Side-chain swaps in a nanobody against a RelE/ParE family toxin

The surface this nanobody covers is made of helices and a neighbouring strand, where hydrophobic side chains lie among acidic ones. It belongs to the target, a RelE/ParE family toxin of a type II toxin-antitoxin system from the Terrabacteria group.

Target sequence: MERYRVELLPAAYLDLDEIFDYIMAENPHAANEILESIMQSLERLENYPHSGAPLLDRSLKKFSFRMVIIDPYIAFYRFIGNQVIVYRILHGARNYSRLLKDMIE

Starting nanobody: EVQLLESGGGEVQPGGSLRLSCAASGFTFSEAYMSWYRQAPGKQREWVSTILRSGSAYYAESVKGRFTISRDNAKNTLYLQMSSLRAEDTAVYYCAKLFTKPDSSVSLRGVLDYWGQGTLVTVKP

Here is the predicted structure of the unmutated complex.
């Protein structure tokens, strides 16, 4: 079975950085657990790159973003050129439409 | 590529002290979050401590007040100062790299997969 490469753009890596810092300050044990949960969810994309839910936001629908939900966070990715590109990992309450448009446009 | 080499393990009496070192290369050390993990025989690997690139340090409850994590960015070296050692601290201790500030995109496999070979700490009964 072929495994697809999963890449995090610099912004997505920095998002992980901010998430880890925030949770480490509040509950260090929880920080390790949420990081592991995010990584396990992204690892599934190596075998199932279309398993994320399609992002149906009207302003973004033409870009074919998909979502992996790791409550309360959402990883936003696209499957392009036989690889998974993770654009952002954001808290679900954030205005992700604007942030994603800025990266695409 | 990324290399992490732990040292400083050994045998020690209960209540004793040891200082572990981790020599790092292959990445921008000052931009990385660094951690110590340990694995006792027959048990799962457990988190011990993490130091952020800011220098802020966090500890598992089982080691708070007894262990101190530190880093020397000029020497690309991570440390774990262990004191008041107990028999339950006996384990192989692993250095791990978690994050670096990226210059470019980062493969998923590169975020959490870098571990040293470990150094054995034995606290005599």

Every structure and binding outcome here is a computed prediction, and none is measured in an assay. Residues are numbered sequentially along each chain, not by an antibody scheme. Each mutant is compared with the current lead, the best design so far, which at first is the starting nanobody.

1. The binder's T100, in CDR3, makes a backbone hydrogen bond to target Y13. Is T100M predicted to improve on the current lead? No, it is on par, and the lead stays. M100 keeps the bond, while binder F99 gains contact with target D17 and binder S105 a hydrogen bond to target E7. A backbone bond probably depends little on the side chain.

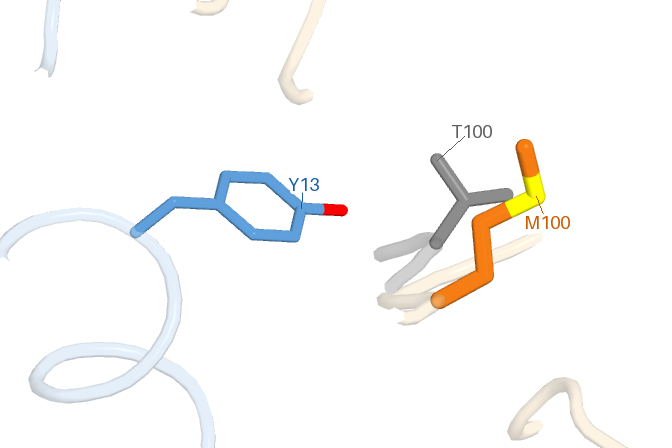
T100M beside target Y13, with the old side chain gray, the new one orange and the target's residues blue. These views use one predicted model apiece and draw its polar contacts as dashes; only those that persist from model to model count as bonds in the text.

2. P102, also in CDR3, rests against target Y13. Is P102M favourable or unfavourable for predicted binding? Neither; it looks neutral and is not kept. Methionine touches target P10 as well as Y13, and binder F99 again reaches target D17, apparently to little effect.

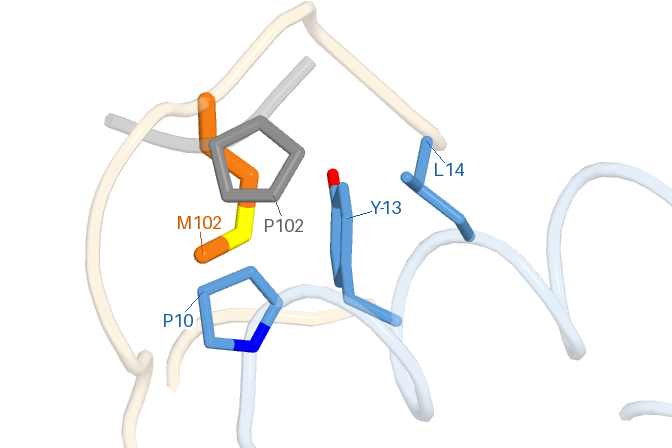
P102M with target P10, Y13 and L14.

3. Y33, in CDR1, hydrogen-bonds to target D17 and D21 and lies against F20 and D21. Is Y33S likely to reinforce the interaction? Yes, the prediction improves, and this mutant becomes the current lead. Serine makes no lasting contact, but binder L52 now meets target D21, binder F99 meets target D17, and binder S105 hydrogen-bonds to target E7. Removing the bulky ring may let its neighbours settle closer.

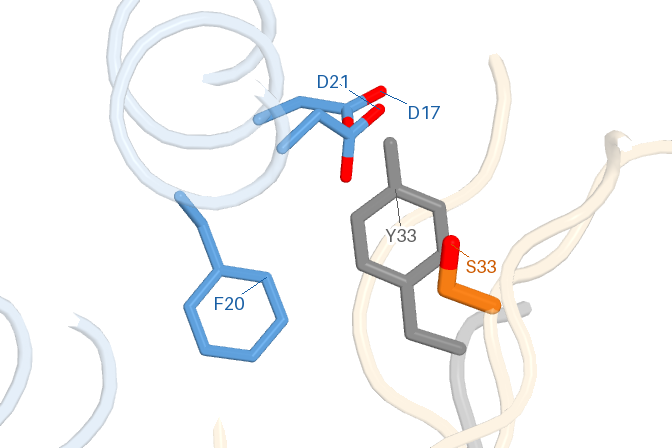
Y33S with target D17, F20 and D21.

4. In the new lead, binder P102 touches target P10, Y13 and L14. Is it true that the P102F mutant and the current lead bind about equally? False; the mutant is predicted to bind far worse. It has no reliably modelled pose, so it is only an inference that the rigid ring is too large for this spot.

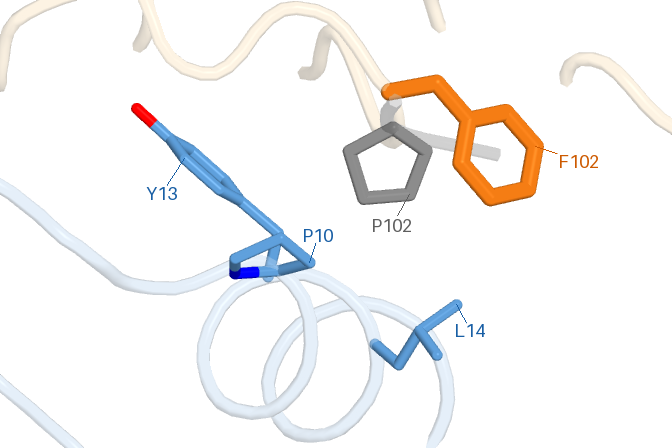
P102F with target P10, Y13 and L14.

5. V106, in CDR3, pairs backbone to backbone with target L8 and leans on Y13. Does V106E improve on the current lead? No, it is a large step backward in predicted binding. Glutamate keeps those contacts and adds a backbone hydrogen bond to target Y13, while binder P102 loses target L14. The likely cost is placing a charge against a hydrophobic patch on an already acidic surface.

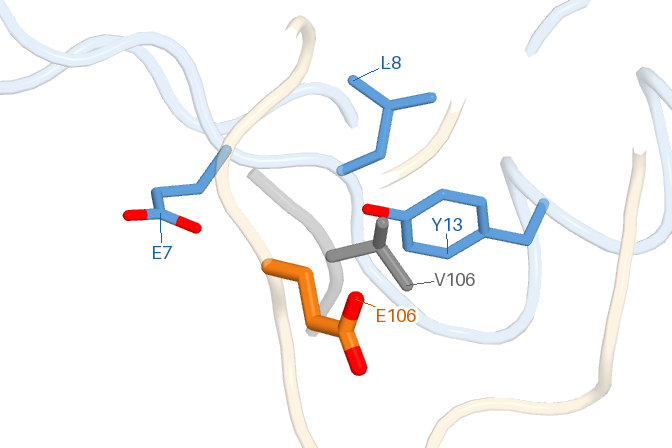
V106E with target E7, L8 and Y13.

6. Y58, in CDR2, covers target M24, A25 and P28. Does Y58D help or hurt predicted binding? It hurts badly, and the mutant cannot be placed on the target with confidence. A short, charged aspartate is presumably a poor substitute for an aromatic ring over this nonpolar patch.

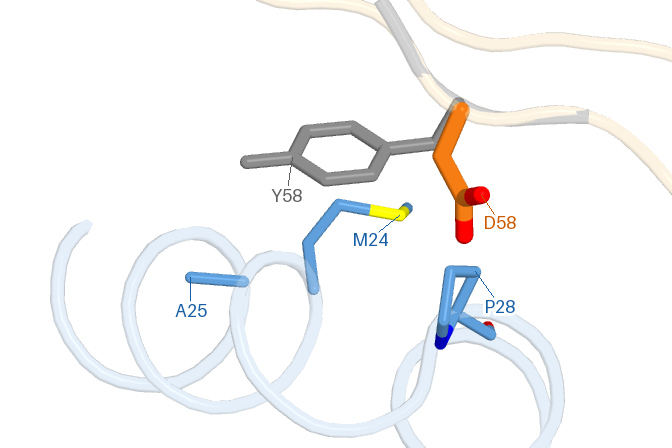
Y58D, laid onto the earlier design's pose, with target M24, A25 and P28.

7. R53, in CDR2, forms a salt bridge with target D17. Is R53Y expected to strengthen the interaction? No, it is expected to weaken it. Tyrosine only grazes target D21, which probably cannot make up for the lost charge pairing.

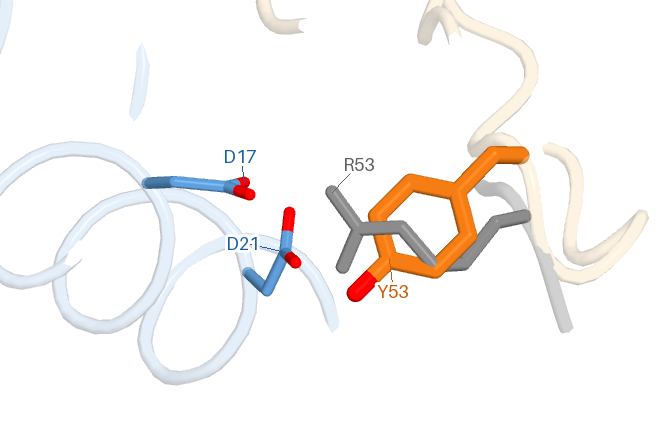
R53Y with target D17 and D21.

8. Binder P102 still sits against target P10, Y13 and L14. True or false: does P102D leave predicted binding about the same? False; the mutant fares worse. Aspartate holds no steady contact, perhaps because its charge is better served by water than by these largely nonpolar residues.

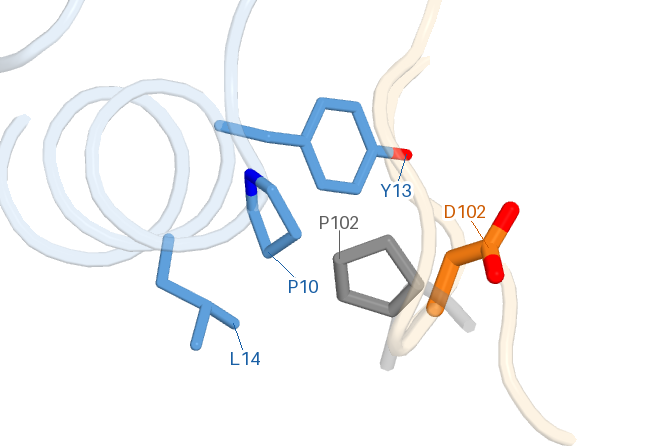
P102D with target P10, Y13 and L14.

9. Binder V106 bonds to the backbone of target L8 and touches Y13. Is the V106H mutant an improvement over the current lead? No, its predicted binding is far poorer. With no trustworthy pose there are no contacts to read, but a larger, polar ring may not fit where valine does.

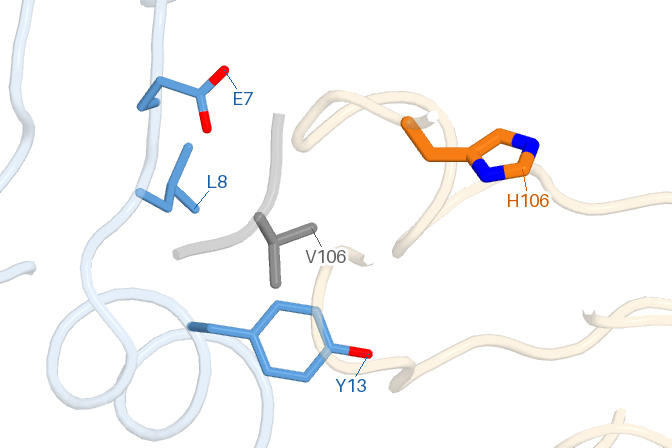
V106H, laid onto the earlier design's pose, with target E7, L8 and Y13.

10. L108, in CDR3, pairs with the backbone of target V6 and nestles among V6, L8, M39, L42 and E43. Is L108Y favourable or unfavourable? Unfavourable, by prediction. Tyrosine keeps the backbone bond and adds a hydrogen bond to target E46, but gives up target M39. Binder L52 and P102 also lose target D21 and L14, respectively. The pocket seems better shaped for leucine, and the longer ring may shift the binder.

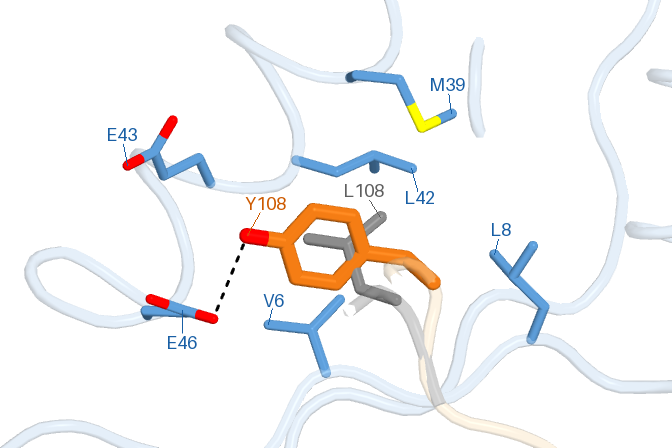
L108Y with target V6, L8, M39, L42, E43 and E46.

11. F99, in CDR3, sits among target Y13, L16, D17, F20 and L35. Is F99G likely to reinforce the interaction? No, it is predicted to undermine it. Glycine makes only a backbone hydrogen bond to target D17. Binder T100 loses its bond to target Y13, and binder P102 parts from target L14. Binder S33 gains a hydrogen bond to target D21 and binder Y114 meets target Y13, but these apparently cannot replace the ring's packing.

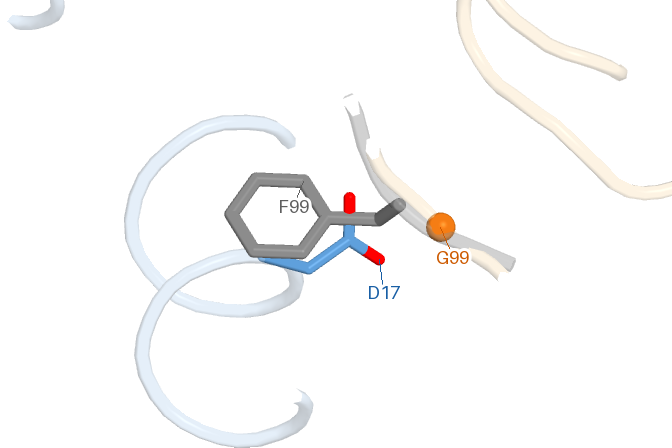
F99G with target D17, the old binder laid onto the new pose.

12. F99T replaces the same binder ring, which reaches from target Y13 to L35. Is it true that this mutant matches the current lead? False; it is predicted to bind far worse. Threonine touches only target D17. Binder L52 and L98 pick up target M24 and L35, respectively, while binder P102 loses target L14. Lost hydrophobic packing is again the likely cause, though the contacts do not explain why threonine costs more than glycine.

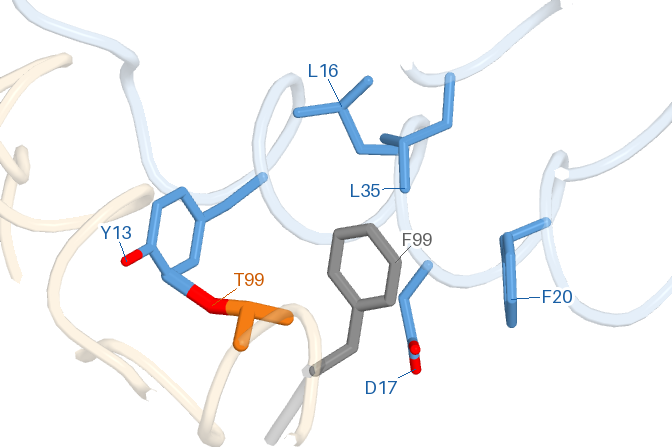
F99T with target Y13, L16, D17, F20 and L35.

13. S105, in CDR3, hydrogen-bonds to target E7 and touches L9. Does S105T improve on the current lead? Yes, predicted binding is better, and the swap joins Y33S in the lead. Threonine lies against target E7, without the hydrogen bond or the L9 contact, so the contacts alone do not explain the gain. Its branched side chain may favour the extended backbone that runs along the target's strand.

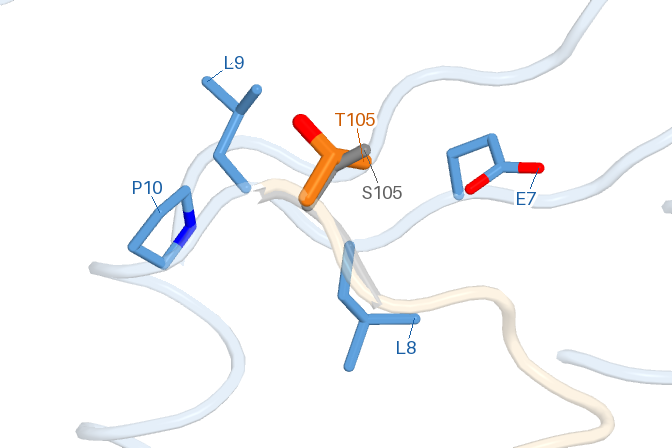
S105T with target E7, L8, L9 and P10.

14. Next door, binder V106 still pairs with target L8 and rests on Y13. Is V106I good or bad for predicted binding? Bad, so valine stays. Isoleucine makes the same contacts, which leaves the loss unexplained. Taken with the glutamate and histidine mutants, it suggests there is little room for anything larger than valine.

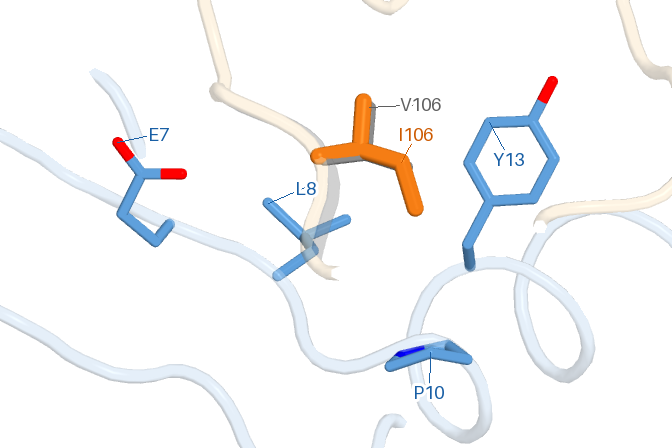
V106I with target E7, L8, P10 and Y13.

15. Binder P102 lies against target P10, Y13 and L14. Is P102V expected to reinforce the interaction? Yes, it is, and the swap enters the lead. Valine keeps target P10 and Y13 but not L14, and binder L112 loses target M39, so added contact is not the explanation. A compact, nonpolar, branched residue may suit the loop better than proline, flexible methionine, bulky phenylalanine or charged aspartate.

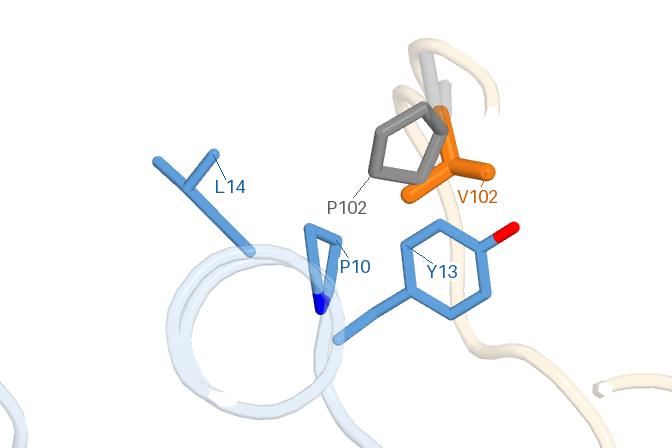
P102V with target P10, Y13 and L14.

16. Binder T105 rests against target E7. Is it true that the T105V mutant and the current lead are predicted to bind about equally? True, and the lead keeps threonine. Valine touches target E7 and L9, while binder S107 loses its backbone hydrogen bond to target E7. The tie suggests that branched shape matters more here than the hydroxyl group.

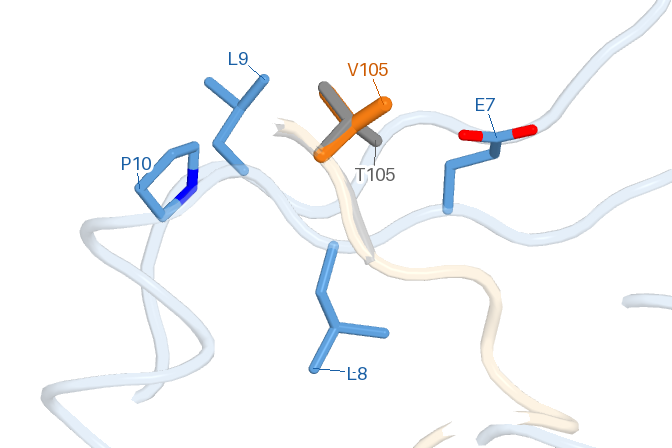
T105V with target E7, L8, L9 and P10.

The best design overall is Y33S+P102V+S105T. It is predicted to bind far better than the start, and its interface is modelled with confidence.

Final nanobody: EVQLLESGGGEVQPGGSLRLSCAASGFTFSEASMSWYRQAPGKQREWVSTILRSGSAYYAESVKGRFTISRDNAKNTLYLQMSSLRAEDTAVYYCAKLFTKVDSTVSLRGVLDYWGQGTLVTVKP

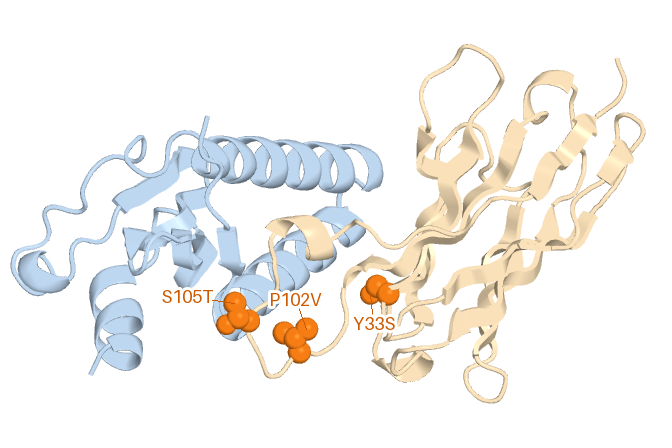
The whole final complex, with the target pale blue, the binder pale orange and the side chains that differ from the start as orange spheres.

On the target's helices, the predictions favour aromatic binder residues: F99 among target Y13, L16, F20 and L35, and Y58 over target M24, A25 and P28. They also favour a positive charge at binder position 53, opposite target D17. Along the target's strand they favour backbone pairing through binder V106 and L108, with the valine against target Y13 and the leucine in the pocket by target M39 and L42. Binder W47 covers target M24, P28 and N32, and binder R109 forms salt bridges with target E43 and E46, though no swap tests either.

Around this core, the predictions favour compact side chains on the binder: serine over tyrosine at 33, valine at 102, and threonine or valine at 105. They argue against acidic residues at 58, 102 and 106, rings in place of the side chains at 53, 106 and 108, phenylalanine at 102, shrinking F99, and even a modest enlargement of V106.